The target was an XRE family transcriptional regulator from Bacillales, and the sequence used may represent one domain of the protein. The binder, an antibody Fv, was placed against a site formed by helical surfaces and a short loop. All structures and binding outcomes here were predicted computationally, not measured.

Target sequence: MSNIVEEHRKKLEKSQEEIATHLGISRQHYNAIENNRSKPSVELAKALAEVLGISWTIFFDNEVNT

Starting design: VH: EVQLVQSGAEVKKPGSSVKVSCKASGGTLSKHWINWVRQAPGQGLEWMGGILPKYGLINYAQKFQGRVTITADESTSTAYMELSSLRSEDTAVYFCARALEYSFAVLDIWGQGTMVTVSS VL: QSVLTQPPSASGTPGLRVTISCSGSSSNIGDEGVNWYQHLPGTAPKLLIHSDNKRPSGVPDRFSGSKSGTSASLAISGLQSEDEADYYCAAFDDDDVSIVFGGGTKLTVL

Backbone model:
Amino acid sequence: MSNIVEEHRKKLEKSQEEIATHLGISRQHYNAIENNRSKPSVELAKALAEVLGISWTIFFDNEVNT
Amino acid sequence: EVQLVQSGAEVKKPGSSVKVSCKASGGTLSKHWINWVRQAPGQGLEWMGGILPKYGLINYAQKFQGRVTITADESTSTAYMELSSLRSEDTAVYFCARALEYSFAVLDIWGQGTMVTVSS
Amino acid sequence: QSVLTQPPSASGTPGLRVTISCSGSSSNIGDEGVNWYQHLPGTAPKLLIHSDNKRPSGVPDRFSGSKSGTSASLAISGLQSEDEADYYCAAFDDDDVSIVFGGGTKLTVL
């Protein structure tokens, strides 16, 4: 299954560190979100969605239930 | 040109609260982290917390967690920092600073500072 | 107590070069961009360098920055009397999700 969050980050040519720093979270926290190990808050999900050009609801997909 | 203008100096008693404002002119705060940094007399710079107003994302320094409240009003382009349960050690100059767009920590525009004196 | 370590003072001769060091850890300088601020007491701090070595518009090119591992350096060439100020390094700290500063270096121009 493709990781749409990772795909969009890579299209922007941004590292996980660059995204995490922009949003004021740790790289470890971002990595957990990108790899479906952690669910962001709604506020963080909306901020990520704008940066990545995706729907914020992707972080709450029924395939990932945290 | 964007400038940050802070509220005036305050003299406070121990145990009270202070709320400092930081108004942007010539620009917006919405997509910028607005950070608060203080400097006690004879000391260095100390980060207290910040807000990204568009999304309401807030980070607090662990030292101030529970005593500091940071807010923003996008309609007035104004950020606020409230520090409660004041002690003499809280005597300092308090700065607001705007980070570069798409940055949390690169503070490119600073307010003039607000002196807060806590004395009995 | 500052998270990043700077010498408390430095001095330099007009026209010559001075460097100011900053030491941190893998959770901040090691993984994050280093920023430098000039602070003249009684005024607002001013951004001199960000992202290790980048100068904002209006900062003279005699200010330069570098980083190696968990250490960073600010260099000021062609030292001038108006460079007498306090200088702070800063970085994002990934472990604490915070901005950390050095203790500051008071630069005297002799």
């Amino acid at each position: 299954m493709s990781n749409i969050v990772e795909e969009h980050r890579k299209k922007l040519e941004k590292s996980q560190e660059e995204i995490a720093t922009h949003l004021g979270i740790s790289r470890q926290h971002y990595n957990a979100i990108e790899n479906n190990r952690s669910k962001p808050s709604v506020e963080l999900a909306k901020a990520l969605a704008e940066v990545l050009g995706i729907s914020w609801t992707i972080f709450f997909d029924n395939e990932v239930n945290t | 040109e964007v400038q940050l203008v802070q509220s005036g100096a305050e003299v406070k008693k121990p145990g009270s609260s202070v709320k400092v404002s930081c108004k942007a002119s010539g620009g917006t705060l919405s997509k910028h982290w607005i950070n608060w940094v203080r400097q006690a007399p004879g000391q260095g710079l100390e980060w207290m917390g910040g807000i990204l107003p568009k999304y309401g994302l807030i980070n607090y320094a662990q030292k101030f967690q529970g005593r500091v409240t940071i807010t923003a009003d996008e309609s007035t382009s104004t950020a606020y920092m409230e520090l409660s349960s004041l002690r003499s050690e809280d005597t300092a100059v308090y700065f607001c600073a705007r980070a570069l767009e798409y940055s949390f920590a690169v503070l490119d525009i600073w307010g003039q500072g607000t002196m807060v004196t806590v004395s009995s | 107590q500052s998270v990043l370590t700077q010498p408390p003072s430095a001095s330099g001769t007009p026209g010559l070069r001075v460097t100011i060091s900053c030491s941190g850890s893998s959770s901040n300088i090691g993984d994050e961009g280093v920023n430098w601020y000039q602070h003249l007491p009684g005024t607002a701090p001013k951004l001199l360098i960000h992202s290790d070595n980048k100068r904002p518009s209006g900062v003279p090119d005699r200010f330069s920055g570098s980083k190696s591992g968990t250490s960073a350096s600010l260099a000021i060439s062609g030292l001038q009397s108006e460079d007498e100020a306090d200088y702070y390094c800063a970085a994002f700290d990934d472990d604490d999700v915070s901005i950390v500063f050095g203790g500051g270096t008071k630069l005297t121009v002799l």

Residues were numbered sequentially along each chain, without an antibody numbering scheme. The target site ran from Glu17 and Thr21–Leu23, through the Gly24–Ser26 loop, to Arg27, and took in a helical face between Glu43 and Val51. Heavy-chain CDR-H2 covered much of that face, with heavy-chain Lys31 and Lys54 forming salt bridges to target Glu50. CDR-H3 lay near target His22, and light-chain CDR-L3 ran along the loop. Each trial was made on the best design up to that point, called the current lead, and compared with it.

## Trial 1: heavy-chain 105

Heavy-chain alanine 105, a CDR-H3 residue with no persistent target contact, was changed to proline. The calculation favored the substitution, and the variant became the current lead. Pro105 grazed target Thr21, while the salt bridge from heavy-chain Lys31 to target Glu50 disappeared. So light a contact explained little, but proline restricts the backbone and may have steadied CDR-H3 in a useful shape.

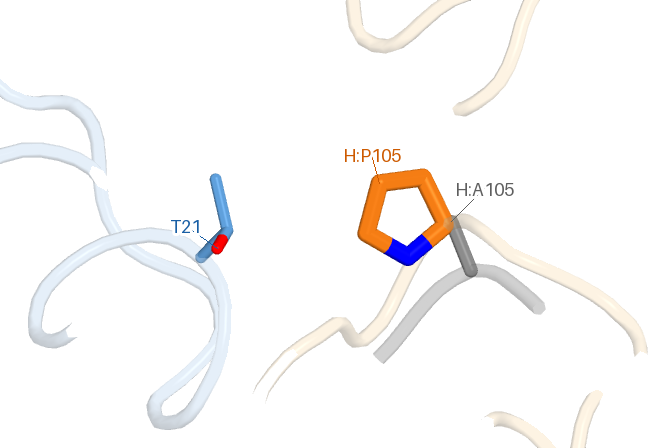
Heavy-chain alanine 105 to proline near target Thr21, with the old side chain gray, the new one orange and target residues blue. These views use one predicted model apiece and draw its polar contacts as dashes; the description keeps to bonds found in a majority of the models.

## Trial 2: heavy-chain 104

Heavy-chain phenylalanine 104 in CDR-H3, which lightly touched target Thr21 and His22, was changed to isoleucine. Predicted binding was weaker, and Phe104 was kept. Ile104 rested against target Thr21 and Gly24, heavy-chain Lys31 and Tyr102 made polar contacts with target Glu50, and heavy-chain Pro105 settled against Thr21. These gains did not account for the loss; a flat ring may suit this surface better than a branched side chain.

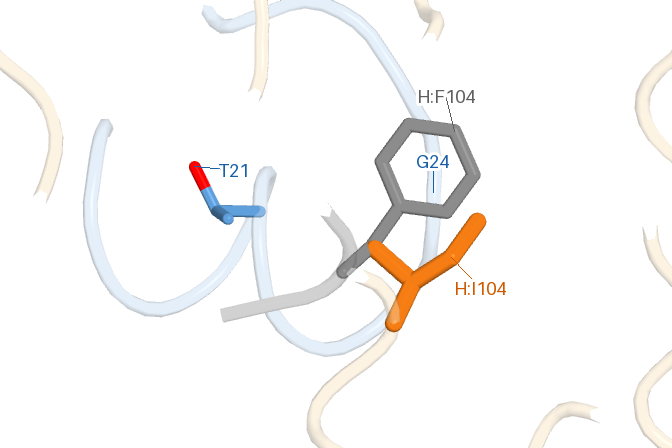
Heavy-chain phenylalanine 104 to isoleucine, with target Thr21 and Gly24.

## Trial 3: heavy-chain 55

Heavy-chain tyrosine 55 in CDR-H2 was changed to aspartate. The tyrosine had lain against target Ala47 and Glu50 and hydrogen-bonded to the latter. By the model, the variant was far less likely to bind, and it was discarded. No reliable complex emerged. Aspartate probably gave up the ring's coverage of the helix while bringing a negative charge close to Glu50.

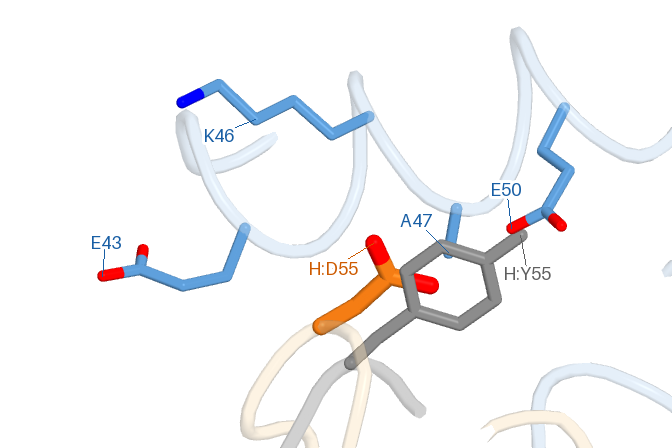
Heavy-chain tyrosine 55 to aspartate, with target Glu43, Lys46, Ala47 and Glu50.

## Trial 4: heavy-chain 102

Heavy-chain tyrosine 102 in CDR-H3, which leaned on target His22 and hydrogen-bonded to it through its own backbone, was changed to alanine. Predicted binding was stronger, making this the current lead. Ala102 preserved the backbone bond, and the backbone of heavy-chain Ser103 also bonded to His22. The heavy-chain Lys31 salt bridge returned and heavy-chain Pro105 met target Thr21 more firmly, although heavy-chain Trp33 lost touch with target Gly24. Removing the large ring may have let CDR-H3 seat more closely.

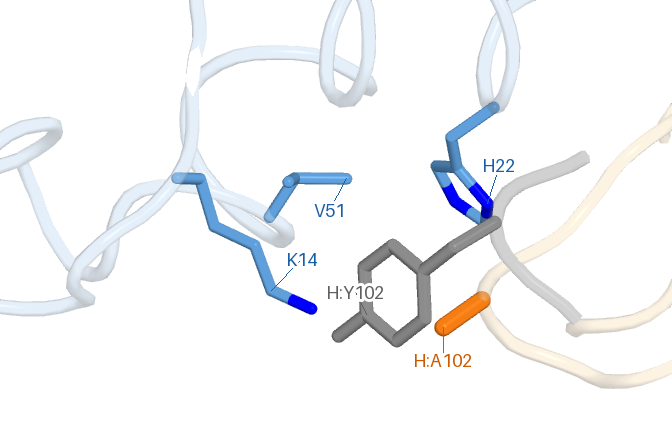
Heavy-chain tyrosine 102 to alanine, with target Lys14, His22 and Val51.

## Trial 5: heavy-chain 102

Heavy-chain alanine 102, bonded through its backbone to target His22, was changed to leucine. The calculation showed no clear preference, so Ala102 stayed. Leu102 kept the bond and added side-chain contact with His22. The position evidently had room for leucine, but the backbone interaction seemed to matter more than the extra nonpolar surface.

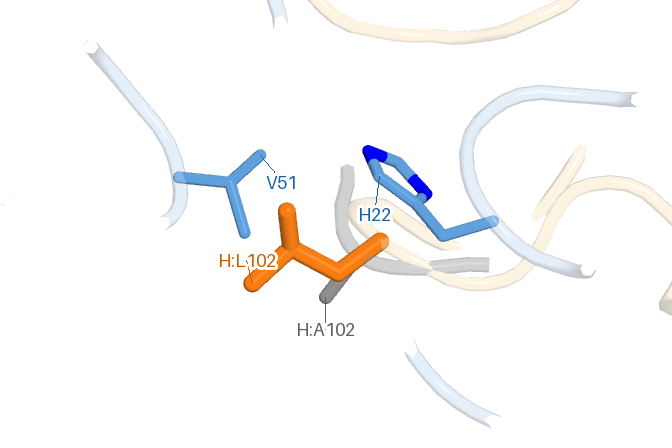
Heavy-chain alanine 102 to leucine, with target His22 and Val51.

## Trial 6: light-chain 52

Light-chain aspartate 52, a CDR-L2 residue without lasting target contact, was changed to asparagine. Predicted binding was essentially unchanged, and the current lead stood. Asn52 also remained off the interface, which probably made the loss of charge unimportant. The bond from heavy-chain Ser103 to target His22 lapsed at no apparent cost.

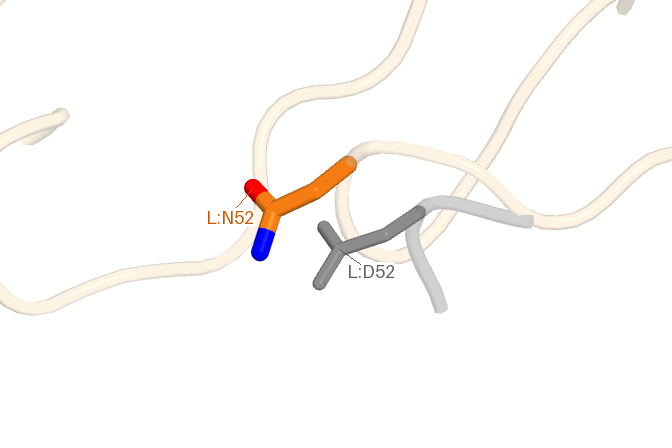
Light-chain aspartate 52 to asparagine, with no target residue close enough to be drawn.

## Trial 7: heavy-chain 99

Heavy-chain alanine 99, at the base of CDR-H3 and out of regular contact with the target, was changed to threonine. The variant was about as likely to bind, by the model, and was not adopted. Thr99 did not engage the target either, which may explain the tolerance. Light-chain Glu32 came to rest on target Thr21, and the heavy-chain Ser103 bond was again lost.

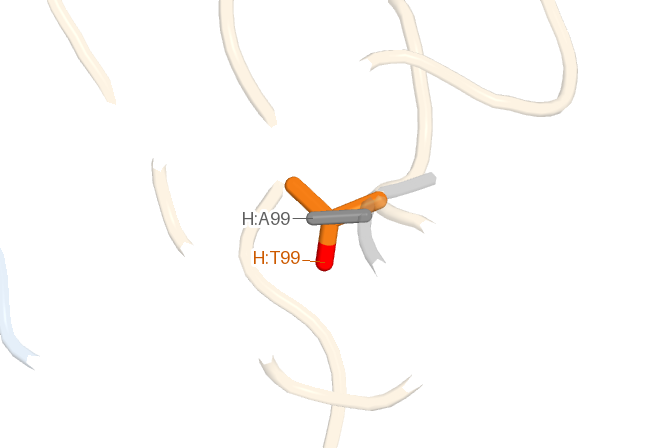
Heavy-chain alanine 99 to threonine, with no target residue near enough to appear.

## Trial 8: heavy-chain 102 and 104

Heavy-chain alanine 102 was changed to valine, and heavy-chain phenylalanine 104 to leucine. The alanine had made its backbone bond to target His22, and the ring had lain across target His22 and Gly24. The pair was disfavored by the calculation and dropped. Val102 retained the bond, whereas Leu104 only brushed target Thr21, His22 and Gly24. Looser contact at 104 was a plausible cause, though neither substitution was tested alone.

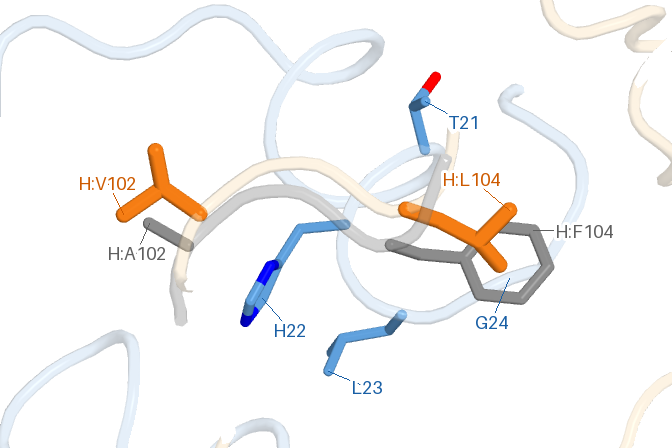
Heavy-chain alanine 102 to valine and phenylalanine 104 to leucine, with target Thr21, His22, Leu23 and Gly24.

## Trial 9: heavy-chain 57

Heavy-chain leucine 57 in CDR-H2, which sat against target Leu44, was changed to lysine. Predicted binding was much weaker, and Leu57 was retained. The model could not place the variant with confidence. Lysine probably disrupted a close leucine-to-leucine fit and brought a charge onto a nonpolar patch.

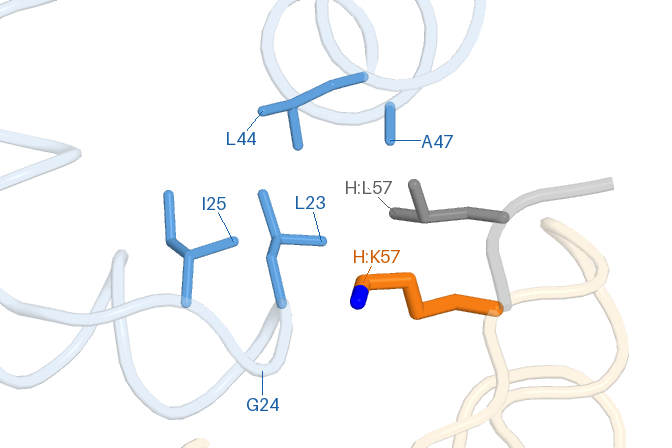
Heavy-chain leucine 57 to lysine, with target Leu23, Ile25, Leu44 and Ala47.

## Trial 10: heavy-chain 55 and 104

Heavy-chain tyrosine 55 was changed to histidine, and heavy-chain phenylalanine 104 to serine. Tyr55 had covered target Lys46, Ala47 and Glu50, with a hydrogen bond to Glu50, and Phe104 had covered target His22 and Gly24. The calculation strongly disfavored the variant, leaving the current lead in place. No dependable binding geometry was found. Both replacements were smaller and more polar and may have reduced surface coverage, but their effects could not be separated.

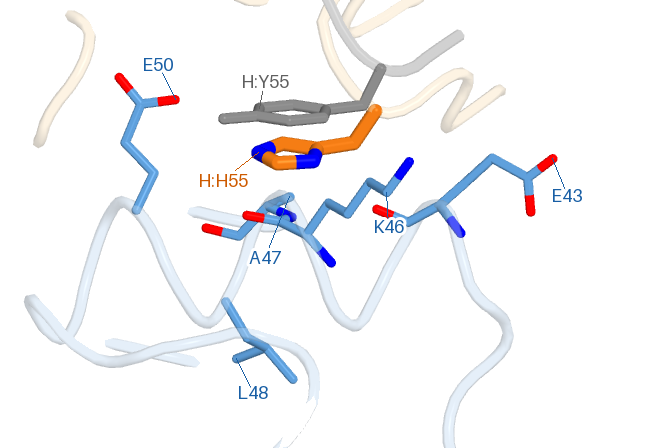
Heavy-chain tyrosine 55 to histidine, with the variant laid onto the earlier design's pose beside target Lys46, Ala47 and Glu50.

## Trial 11: heavy-chain 57 and 104

Heavy-chain leucine 57, in contact with target Leu44, was changed to tyrosine, and heavy-chain phenylalanine 104, over target His22 and Gly24, to leucine. This design was far less likely to bind, by the model, and was set aside. Its placement on the target was uncertain. Leu104 had been compatible with a defined complex in trial 8, which suggested, without proving, that tyrosine was too bulky or polar for the patch at Leu44.

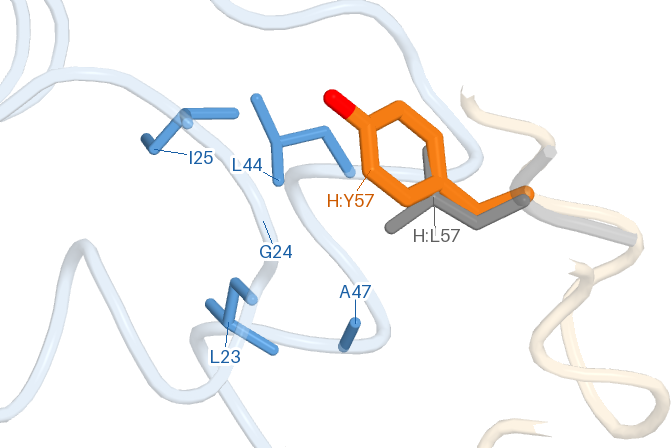
Heavy-chain leucine 57 to tyrosine, with target Leu23, Ile25, Leu44 and Ala47.

## Trial 12: heavy-chain 55 and 104

Heavy-chain tyrosine 55 was changed to arginine, and heavy-chain phenylalanine 104 to leucine. Their rings had contacted target Lys46, Ala47 and Glu50, and target His22 and Gly24, respectively. Much weaker binding was predicted, and neither substitution was kept. The calculation yielded no trustworthy complex. Although arginine could in principle pair with Glu50, the results at 55 suggested that tyrosine's ring and hydroxyl mattered more than charge. Leu104 may also have contributed.

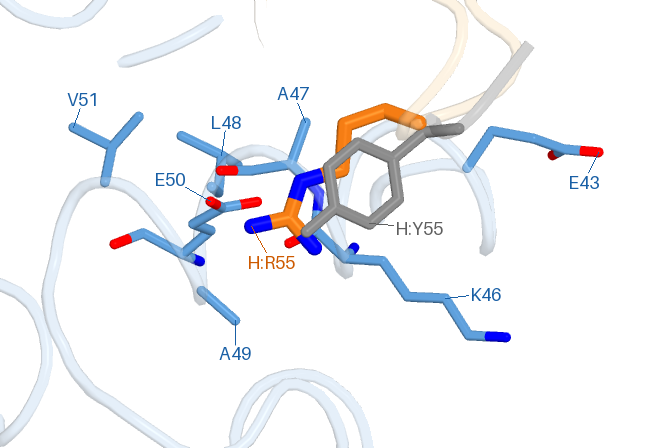
Heavy-chain tyrosine 55 to arginine, with the variant laid onto the earlier design's pose beside target Lys46, Ala47, Glu50 and Val51.

## Trial 13: heavy-chain 103 and 104

Heavy-chain serine 103, whose backbone bonded to target His22, was changed to glycine, and heavy-chain phenylalanine 104, lying on target His22 and Gly24, to leucine. The variant was disfavored by the calculation and went no further. Gly103 made only glancing contact with His22, as did Leu104 with target Thr21, His22 and Gly24. Added backbone flexibility, loss of the ring, or both may have loosened CDR-H3.

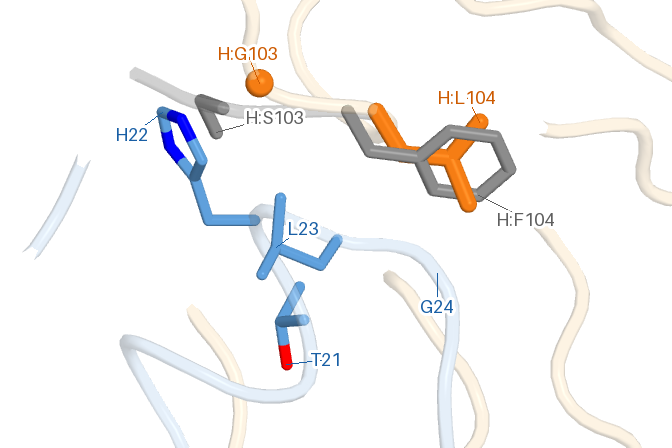
Heavy-chain serine 103 to glycine and phenylalanine 104 to leucine, with target Thr21, His22, Leu23 and Gly24.

## Trial 14: heavy-chain 33

Heavy-chain tryptophan 33 in CDR-H1 was changed to tyrosine. The indole had rested on target Leu23 and hydrogen-bonded to the backbone of target His22. Predicted binding was weaker, so Trp33 remained. The antibody adopted a different pose, with Tyr33 against target Ile25, Ser26 and His29 and hydrogen-bonded to His29 and the Ser26 backbone. Tyrosine presumably could not reproduce the indole geometry that helped fix the original orientation.

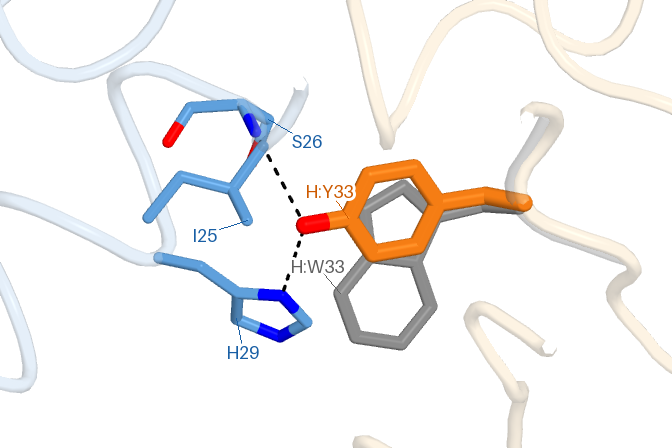
Heavy-chain tryptophan 33 to tyrosine, with the old binder laid onto the new pose beside target Ile25, Ser26 and His29.

## Trial 15: heavy-chain 102 and 103

Heavy-chain alanine 102 was changed to leucine, and heavy-chain serine 103 to asparagine. Both original residues had bonded to target His22 through their backbones. The calculation strongly favored this pair, which became the current lead. Leu102 kept its bond, Asn103 instead lay against His22, and heavy-chain Phe104 made a backbone-to-backbone hydrogen bond with His22. Because Leu102 alone had been neutral in trial 5, the gain appeared to depend on Asn103, possibly in cooperation with the leucine. Asparagine may have shaped the loop to fit around His22.

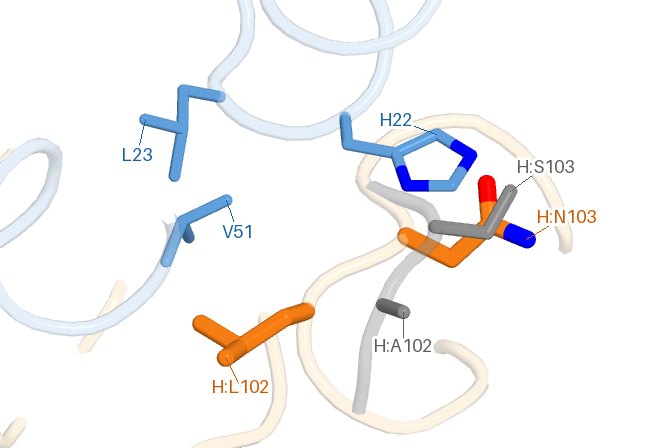
Heavy-chain alanine 102 to leucine and serine 103 to asparagine, with target His22, Leu23 and Val51.

## Trial 16: heavy-chain 104 and light-chain 97

Heavy-chain phenylalanine 104 was changed to histidine, and light-chain valine 97 in CDR-L3 to glutamine. Phe104 had covered target Gly24 and bonded to the His22 backbone, while Val97 had touched target Ile25 and Ser26. By the model, binding was far less likely, and both were rejected. No convincing arrangement of the complex was obtained. Each substitution put a polar group where a nonpolar one had met the target loop, and either could have been responsible.

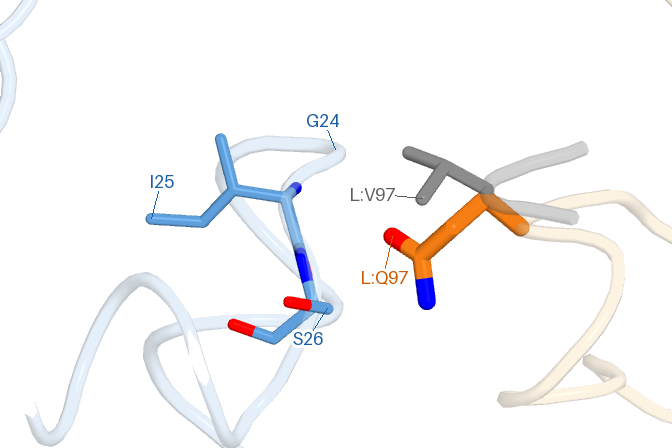
Light-chain valine 97 to glutamine, with target Gly24, Ile25 and Ser26.

## Trial 17: heavy-chain 31 and 102

Heavy-chain lysine 31 in CDR-H1, which lay against target Glu50 in a salt bridge, was changed to asparagine. Heavy-chain leucine 102, bonded through its backbone to target His22, was also changed to asparagine. Predicted binding was much weaker, and the current lead was retained. The antibody moved on the target: Asn31 hydrogen-bonded to Glu50, Asn102 only skimmed His22, and light-chain Val97 parted from target Ser26. Losing the charge pair and the backbone bond together probably destabilized the interface, though their shares were unresolved.

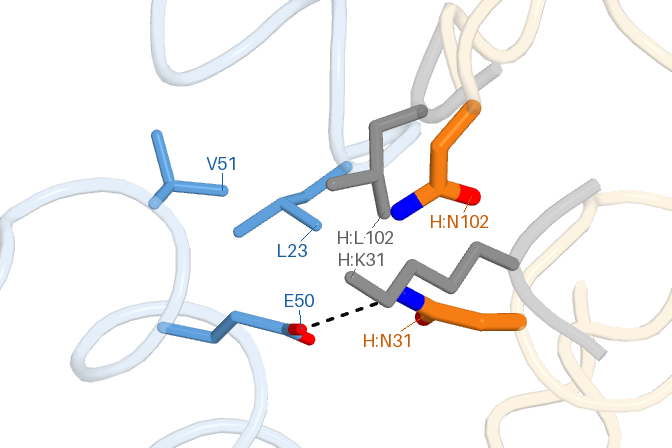
Heavy-chain lysine 31 to asparagine and leucine 102 to asparagine, with target Leu23, Glu50 and Val51.

## Trial 18: light-chain 94

Light-chain aspartate 94 in CDR-L3, which touched target Ser26 and hydrogen-bonded to the backbone of target Arg27, was changed to glutamine. The calculation disfavored the substitution, and Asp94 was kept. Gln94 preserved both interactions and also leaned on Arg27. Heavy-chain Leu102 and Phe104 and light-chain Phe92 gained contacts, while light-chain Glu32 and Val97 lost those with target Glu17 and Ser26, respectively. The contacts gave no clear explanation, though a short, negative side chain may better suit the surroundings of Arg27.

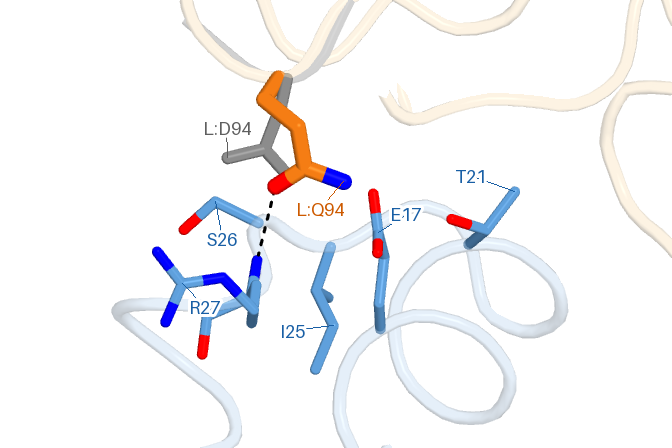
Light-chain aspartate 94 to glutamine, with target Ile25, Ser26 and Arg27.

## Best design and preferences of the site

The best design was that of trial 15, which differed from the start in heavy-chain tyrosine 102 to leucine, serine 103 to asparagine and alanine 105 to proline. Its predicted binding was much stronger than that of the starting design, and its interface was modelled with confidence.

Final design: VH: EVQLVQSGAEVKKPGSSVKVSCKASGGTLSKHWINWVRQAPGQGLEWMGGILPKYGLINYAQKFQGRVTITADESTSTAYMELSSLRSEDTAVYFCARALELNFPVLDIWGQGTMVTVSS VL: QSVLTQPPSASGTPGLRVTISCSGSSSNIGDEGVNWYQHLPGTAPKLLIHSDNKRPSGVPDRFSGSKSGTSASLAISGLQSEDEADYYCAAFDDDDVSIVFGGGTKLTVL

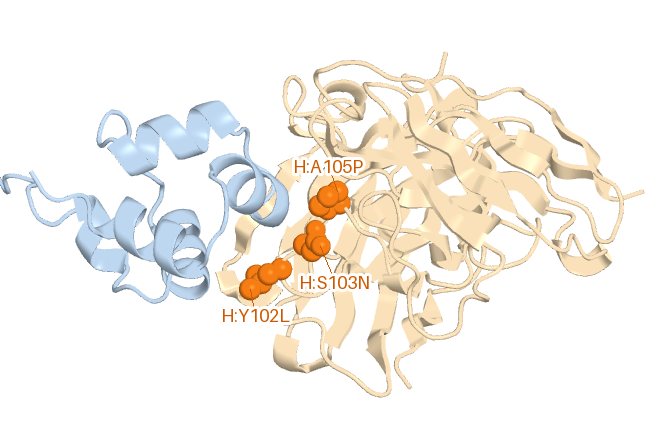
The whole final complex, with the target pale blue, the binder pale orange and the side chains that differ from the start as orange spheres.

On the target's Glu43–Val51 face, the predictions favored heavy-chain Tyr55 lying along the helix and bonding to Glu50, with the compact, nonpolar heavy-chain Leu57 against Leu44. The positive heavy-chain Lys31 and Lys54 complemented Glu50, although Lys31 was never varied alone and Lys54 was not varied at all.

Around target Thr21–Gly24, they favored heavy-chain Trp33 and a CDR-H3 that bonded to His22 through its backbone. That loop did best with a modest nonpolar residue at 102, asparagine at 103, phenylalanine at 104 and proline at 105. Along target Ile25–Arg27, they favored the acidic light-chain Asp94 and, less certainly, the small, nonpolar light-chain Val97. Light-chain Asp31 and Glu32 remained near the like-charged target Glu17, a possible repulsion that went untested.

The predictions argued against charged replacements at heavy-chain 55 or 57, tyrosine at heavy-chain 33, and giving up phenylalanine at heavy-chain 104, though most variants there carried a second substitution. Conservative changes away from the interface made no evident difference, and added contacts did not by themselves bring stronger predicted binding.